Nanobody design against a YdhG-like domain-containing protein

The site on this YdhG-like domain-containing protein from Actinomycetes poses a problem of mixed chemistry. Its largely helical surface sets acidic and basic side chains among hydrophobic ones, so a binder must cover greasy patches without stranding the charges beside them. All structures and binding effects here are computed estimates that experiments would have to confirm.

Target sequence: MNPEVQTLLARQSPAVAETAWRAVGLILELYPDAVVTVDGGDIGFGSGTGYRGLVFVLSPHTSWVTLGLANGATLPDPSGLLQGKGKVHRHVKLHTPSDVDRPALRAVMGEALARQA

Starting nanobody: DVQLVESGGGVVQPGGSLRLSCVASGYTFGLGAMGWYRQAPGKEREKVAHIIRSGLAYYADSAKGRFTISRDESKNTVYLQMNSLRPEDTAAYYCRAFDRDRIVDYWGQGTLVTVSS

A model of the two together, with the target as the first chain:
């Protein structure tokens, strides 16, 4: 595990840290070979360092965690989970660990990985 | 702790088949992903395939169409069926398991596969 992740999440409230760690677990279950980077308070998951090849980004906030899908705009989203208006990026707000466990979230994240592979 | 024991390696001719098995034991409650990696002499370890608890499988390009990963939850066992083997498939094959709740990887000691005429 990149030690900067532990440092970053230790600065968050216990509730936000719990949600973030659950999201890290989900991402690494789906994408076990991810290169994990920390930049400017965000945790990146992709094929290289920085923004190169990013698939997922976690951004802790005061009371939620944003899960970003770097190429989320083309993904099927039958449950209406994805937010954002840009050409490429989409995101989901995760307020509790149970938001991470939603099957619809896992499904859209799996599709993101399948299209990148 | 989790222990992983691989079996099924051996020597085969090009075009042959092998089935690898990996049995997980110990505290297996949190294992969300299991998979196979390989390392040829002088090369970095690379993913071959992995499978998540829902049964969804992901393959490296070199494995697609020739290898099939499967998982038996009742036996805590993951399999890799390798068909149409080629000399470049010669490697040590390692089982990996990811505990999604503890965010920790476990590795087996490996089983050797040699493909030679």

Residues are numbered sequentially along each chain, without an antibody numbering scheme, and mutations are always in the binder. Initially, binder CDR3 lies across the target helix running from Trp21 to Leu30, while framework Tyr37 and Lys47 engage target Asp33.

The first trial combines p.Ile52Leu+p.Tyr58Leu+p.Arg100Ser. In CDR2, Ile52 rests on target Glu29 and Tyr58 grazes target Leu30, while Arg100 in CDR3 forms salt bridges with target Glu29 and Asp101. After these mutations, the binder is predicted to lose affinity relative to the start, which is retained. No reliable binding pose emerges. Losing the arginine's charge and reach is a plausible cause, but the three effects cannot be separated.

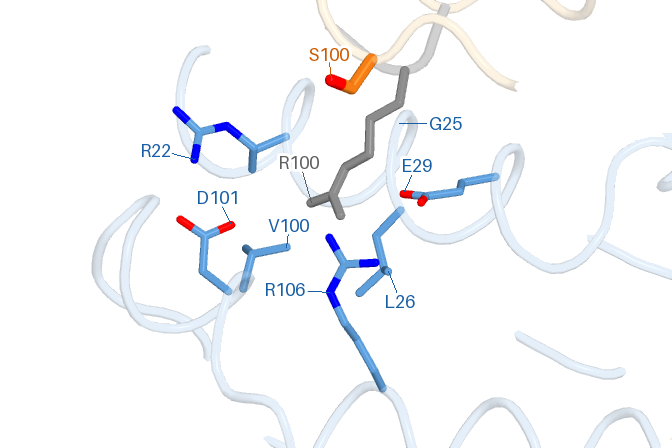
Close-up of p.Arg100Ser near target Glu29, Asp101 and Arg106, with the old side chain gray, the new one orange and target residues blue. In every panel, a dashed line is a polar contact in that particular model; the discussion ignores those that don't recur across predictions.

The next trial, p.Ser54Asp, changes a CDR2 serine that has no stable contact. This variant is predicted to bind more tightly and becomes the best design so far. Asp54 lies against target Arg106 and forms a salt bridge, suggesting that the gain comes from pairing with that positive charge.

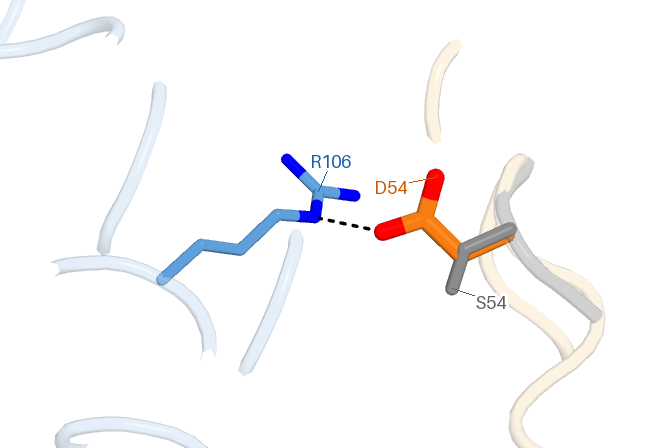
The p.Ser54Asp mutation beside target Arg106.

In p.Ala33Glu+p.Asp54Lys+p.Arg96Tyr, CDR1 Ala33 starts against target Glu29 and Asp54 against target Arg106, while CDR3 Arg96 bonds to target Asp33 and the Pro32 backbone. The predicted result is much worse binding, and the set is dropped. The model finds no convincing pose. Together, these mutations would remove two salt bridges and bring like charges together at two places, which may explain the loss.

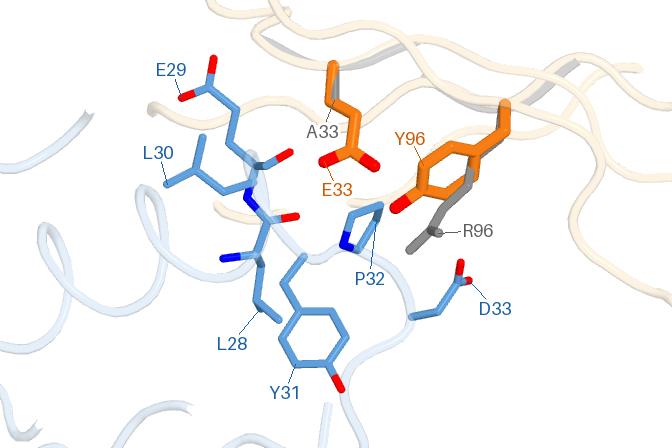
The p.Arg96Tyr and p.Ala33Glu mutations laid onto the earlier pose, near target Glu29, Pro32 and Asp33.

Next, p.Ile52Thr replaces a side chain touching target Glu29 and Leu30. Its modelled effect is to reduce binding, so isoleucine stays. Thr52 keeps both contacts, although binder Ile103 loses touch with target Val24. A smaller, more polar residue may cover Leu30 less well, but the contacts give no clear explanation.

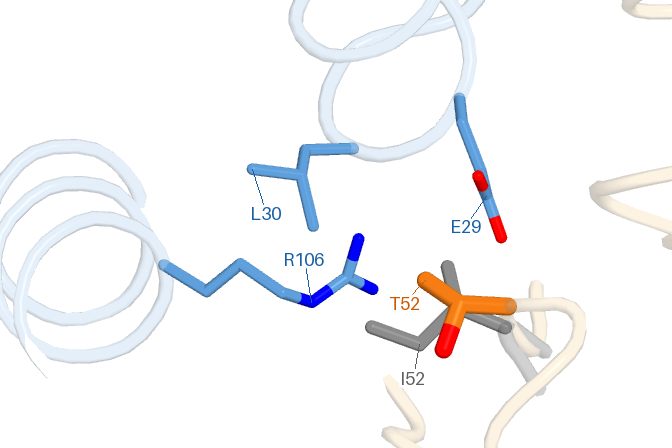
The p.Ile52Thr mutation with target Glu29, Leu30 and Arg106.

The trial p.Gly32Ser+p.Leu56Met+p.Tyr58Phe alters three loosely engaged positions. Gly32 in CDR1 brushes target Glu29, Leu56 in CDR2 has no lasting partner, and Tyr58 skims target Leu30 and Gly110. Predicted affinity is greatly improved, and all three are carried forward. Ser32 hydrogen-bonds to Glu29, Met56 lightly reaches the area around target Arg106, and Phe58 settles onto target Leu30, Gly110 and Leu113. Both the new bond and the nonpolar packing could contribute.

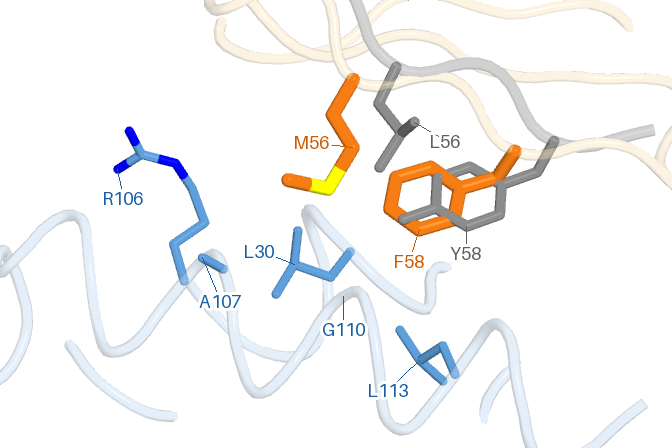
The p.Tyr58Phe and p.Leu56Met mutations near target Leu30, Arg106, Gly110 and Leu113.

Two of those positions change again in p.Ser32Val+p.Phe58Val+p.Ile103Tyr, along with CDR3 Ile103, which sits on target Trp21, Val24 and Gly25. A large loss in affinity is expected relative to the best design so far, which stands. No dependable pose is found. Valine can supply neither the serine's hydrogen bond nor the phenyl ring's broad surface, and tyrosine may crowd the helix.

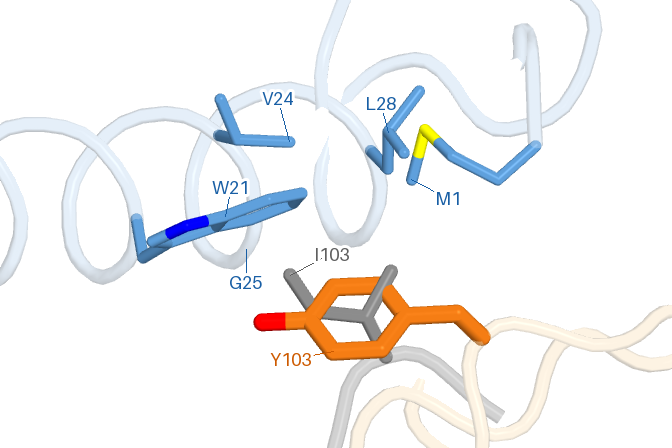
The p.Ile103Tyr mutation near target Trp21, Val24 and Gly25.

In p.Phe29Ser+p.Ile52Thr+p.Ile103Leu, CDR1 Phe29 has no steady contact, Ile52 touches target Glu29 and Leu30, and Ile103 lies by target Trp21. The variant is computed to bind more tightly and becomes the best design so far. The contacts do not explain why: Ser29 stays unengaged, Thr52 keeps only Glu29, Leu103 keeps only Trp21, and Ser32 loses its hydrogen bond. Since threonine alone was unfavorable earlier, either its companions outweigh it or its effect depends on context.

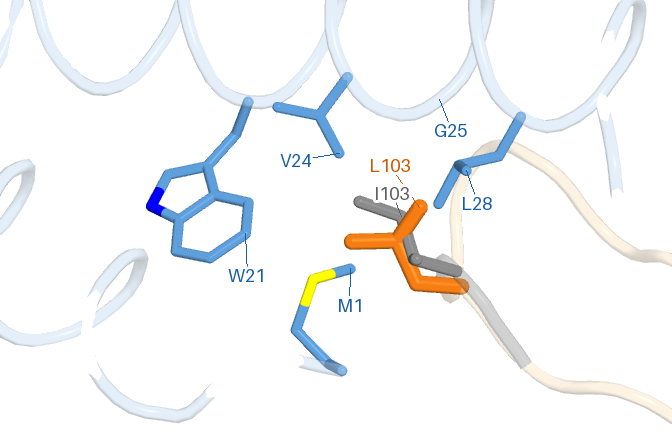
The p.Ile103Leu mutation near target Met1, Trp21 and Val24.

The single mutation p.Ser32Ile enlarges a residue resting on target Glu29. Much weaker binding is predicted, and serine is kept. Ile32 still touches Glu29, but binder His50 in CDR2 loses a hydrogen bond to that residue's backbone. A bulky, branched group probably fits poorly beside the carboxylate and shifts its neighbors.

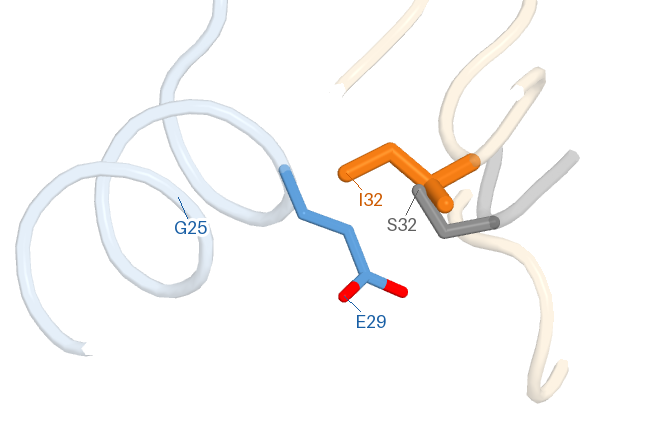
The p.Ser32Ile mutation with target Gly25 and Glu29.

The trial p.Arg96Tyr+p.Arg100Lys+p.Leu103Thr stays within CDR3. Arg96 now only grazes target Pro32, Arg100 bridges target Glu29 and Asp101, and Leu103 contacts target Trp21. The combination reduces predicted binding and is set aside. Tyr96 leans on Pro32, but Lys100 pairs only with Glu29, Thr103 makes just glancing contacts, and binder Tyr37 loses its hydrogen bond to target Asp33. Any of these could matter.

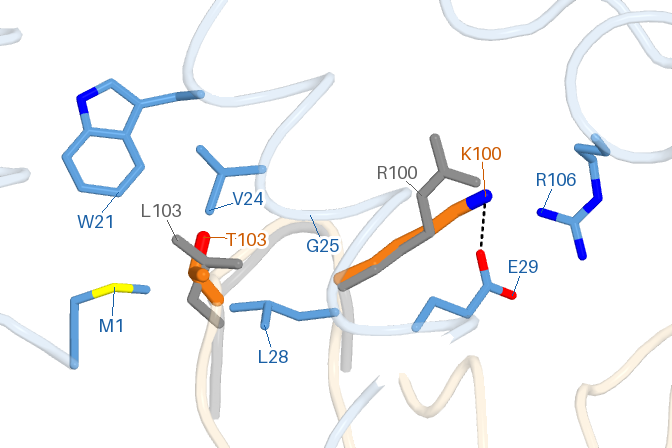
The p.Arg100Lys and p.Leu103Thr mutations near target Trp21, Gly25 and Glu29.

With p.Ser32Thr+p.Asp54Asn+p.Leu103Asp, the residues replaced are partners of target Glu29, Arg106 and Trp21, respectively. Modelled affinity is severely compromised, and none is adopted. The complex has no trustworthy pose. Plausible costs include neutralizing the partner of Arg106 and placing a carboxylate against a hydrophobic patch.

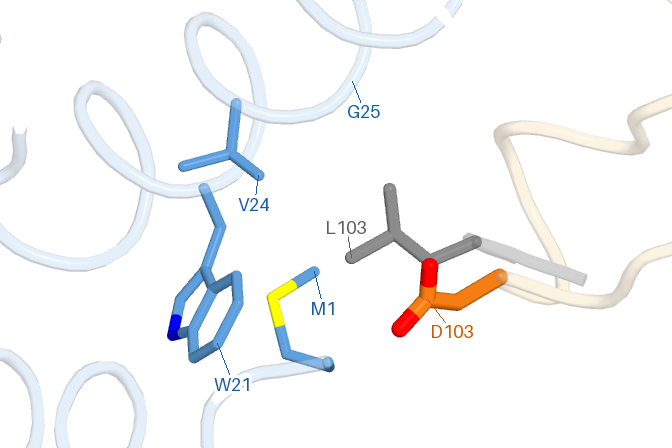
The p.Leu103Asp mutation laid onto the earlier pose, near target Met1, Trp21 and Val24.

Tried alone, p.Arg100Lys changes the residue that spans target Gly25, Leu26, Glu29 and Asp101. The binder is predicted to show about the same affinity as the best design so far, so arginine stays. Lys100 keeps Gly25 and the Glu29 salt bridge but gives up Leu26 and Asp101. The second bridge thus seems dispensable, and the earlier CDR3 triple more likely suffered at position 96 or 103.

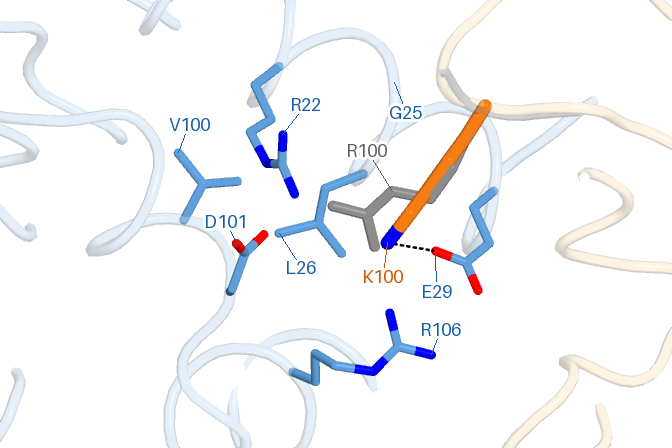
The p.Arg100Lys mutation with target Gly25, Leu26, Glu29 and Asp101.

The reversion p.Phe58Tyr adds a hydroxyl to the ring lying on target Gly110 and Leu113. This variant is expected to bind far less tightly and is discarded. Tyr58 holds Leu113 but leaves Gly110, and binder His50 loses its bond to the target Glu29 backbone. The hydroxyl appears to lack room or a polar partner, which suggests that phenylalanine contributed to the earlier large gain.

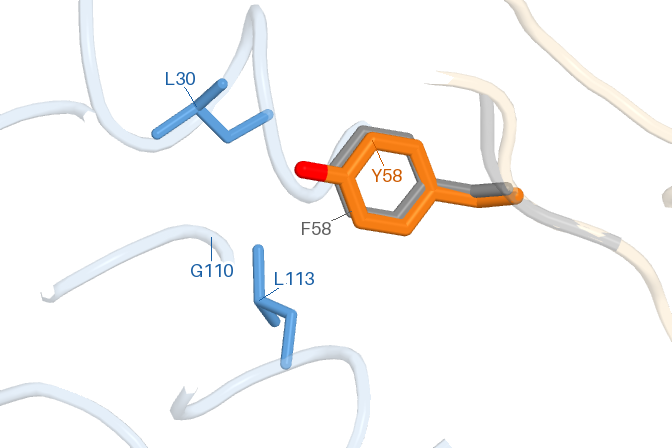
The p.Phe58Tyr mutation beside target Leu30, Gly110 and Leu113.

In p.Ser29Phe+p.Ser32Asn+p.Asp99Ile, only Ser32 starts with a steady contact, on target Glu29; Ser29 and CDR3 Asp99 have none. The computed outcome is worse binding, so the design is unchanged. Phe29 and Ile99 remain unengaged, and Asn32 touches Glu29. Binder Arg96 regains its bonds to target Pro32 and Asp33, but His50 loses its bond to Glu29 and Thr52 its contact there. A shift around that glutamate may be responsible.

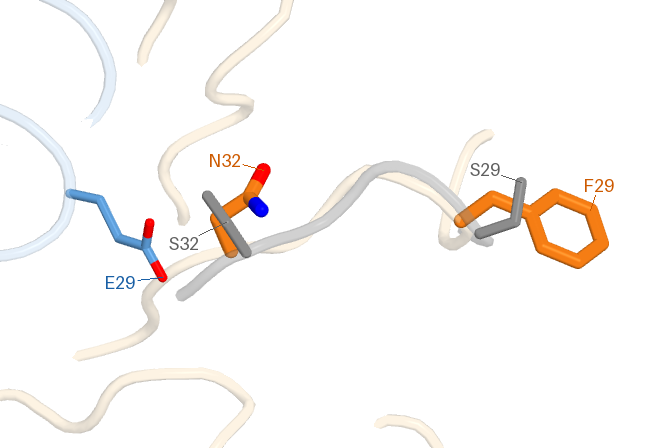
The p.Ser32Asn and p.Ser29Phe mutations with target Glu29.

Next, p.Thr52Tyr puts an aromatic ring where threonine touches target Glu29. It sharply reduces computed binding and is not kept. Tyr52 hydrogen-bonds to Glu29 and reaches target Leu30 and Arg106, yet binder His50 loses its bonds to the backbones of both Glu29 and Leu30. The ring seems to win its contacts by displacing more valuable ones.

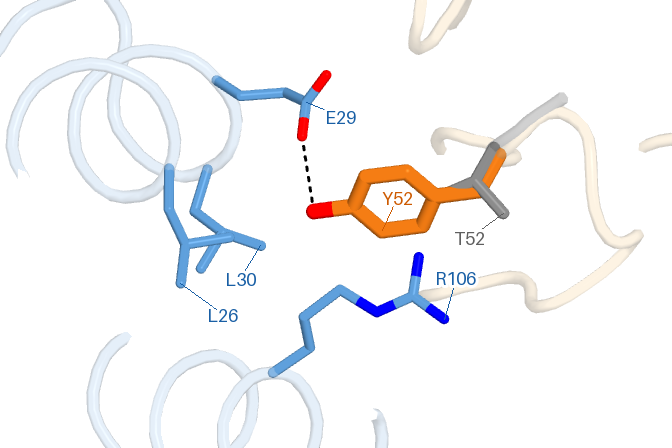
The p.Thr52Tyr mutation near target Glu29, Leu30 and Arg106, with the old binder laid onto the new pose.

The trial p.Arg100Trp exchanges the cation paired with target Glu29 and Asp101 for a neutral indole. Predicted affinity is heavily compromised, and arginine remains. No credible pose results. Given that lysine is tolerated, the position probably needs positive charge, a slender and flexible chain, or both.

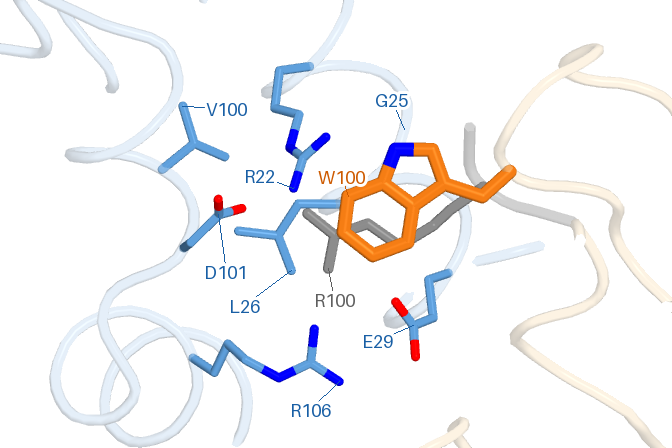
The p.Arg100Trp mutation near target Leu26, Glu29 and Asp101.

That mutation recurs in p.Phe98Arg+p.Arg100Trp+p.Leu103Phe, flanked in CDR3 by Phe98, which covers target Leu28 and Glu29, and Leu103, on target Trp21. The binder is expected to lose much of its affinity, and the set is dropped. Arg98 bonds to the Leu28 backbone and Phe103 touches target Met1 and Trp21, but Trp100 merely brushes target Arg22. The new arginine does not replace the lost salt bridges, a likely part of the cost.

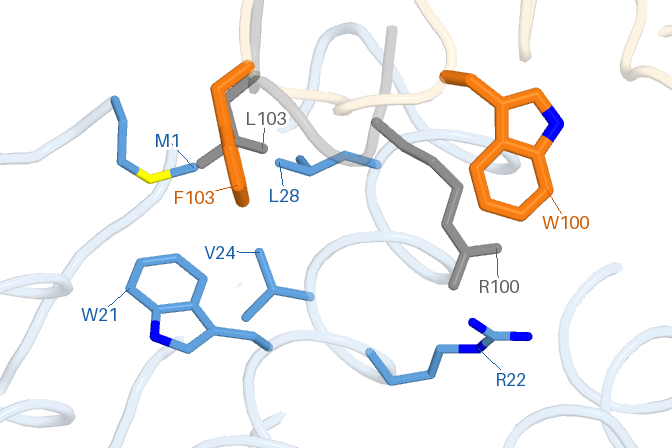
The p.Arg100Trp and p.Leu103Phe mutations near target Met1, Trp21 and Arg22, with the old binder laid onto the new pose.

In p.Ser32Asp+p.Met56Val+p.Leu103Val, Ser32 begins on target Glu29, Met56 lightly touches target Leu30, Arg106 and Gly110, and Leu103 meets target Trp21. Far worse binding is predicted, and these mutations are left behind. Val103 keeps Trp21 and adds target Met1, but Val56 loses contact and Asp32 presses a like charge against Glu29. Repulsion is a reasonable suspect, and binder Tyr37 and His50 each lose a hydrogen bond.

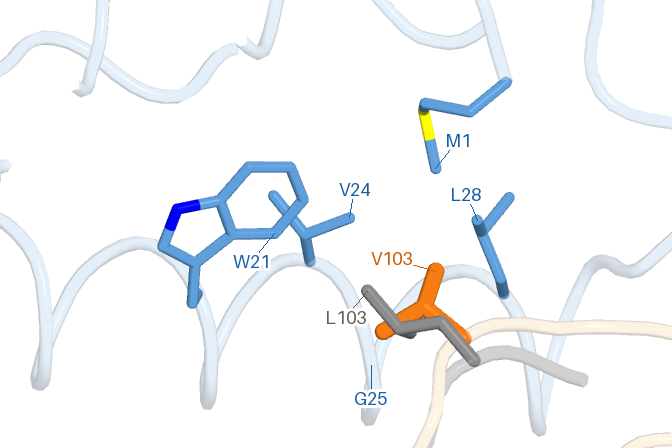
The p.Leu103Val mutation near target Met1, Trp21 and Val24.

The best design overall comes from the seventh trial and carries p.Phe29Ser+p.Gly32Ser+p.Ile52Thr+p.Ser54Asp+p.Leu56Met+p.Tyr58Phe+p.Ile103Leu. It is predicted to bind far better than the start, with a confidently modelled interface.

Final nanobody: DVQLVESGGGVVQPGGSLRLSCVASGYTSGLSAMGWYRQAPGKEREKVAHITRDGMAFYADSAKGRFTISRDESKNTVYLQMNSLRPEDTAAYYCRAFDRDRLVDYWGQGTLVTVSS

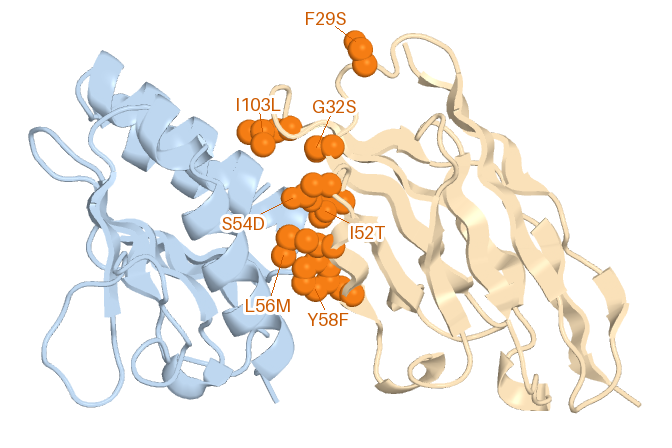
The whole final complex, with the target pale blue, the binder pale orange and side chains that differ from the start as orange spheres.

The predictions favor a binder built around target Glu29, with a small serine at binder position 32, arginine or lysine at 100, and His50 bonded to the target backbone at Glu29 and Leu30. They also favor aspartate at binder position 54 for target Arg106, and phenylalanine at 58 for target Gly110 and Leu113. Binder Tyr37 and Lys47 hold target Asp33, though neither they nor His50 were varied. Binder Phe98 covers target Leu28, and an aliphatic residue at 103 appears to suit target Trp21, but both positions changed only in combinations.

The clearest things to avoid are isoleucine at binder position 32, tyrosine at 52 or 58, and tryptophan at 100. Acids at 32, 33 or 103 are suspect on weaker evidence. Added contacts are a poor guide when they come at the expense of His50's backbone hydrogen bonds, whose loss repeatedly accompanies weaker predicted binding.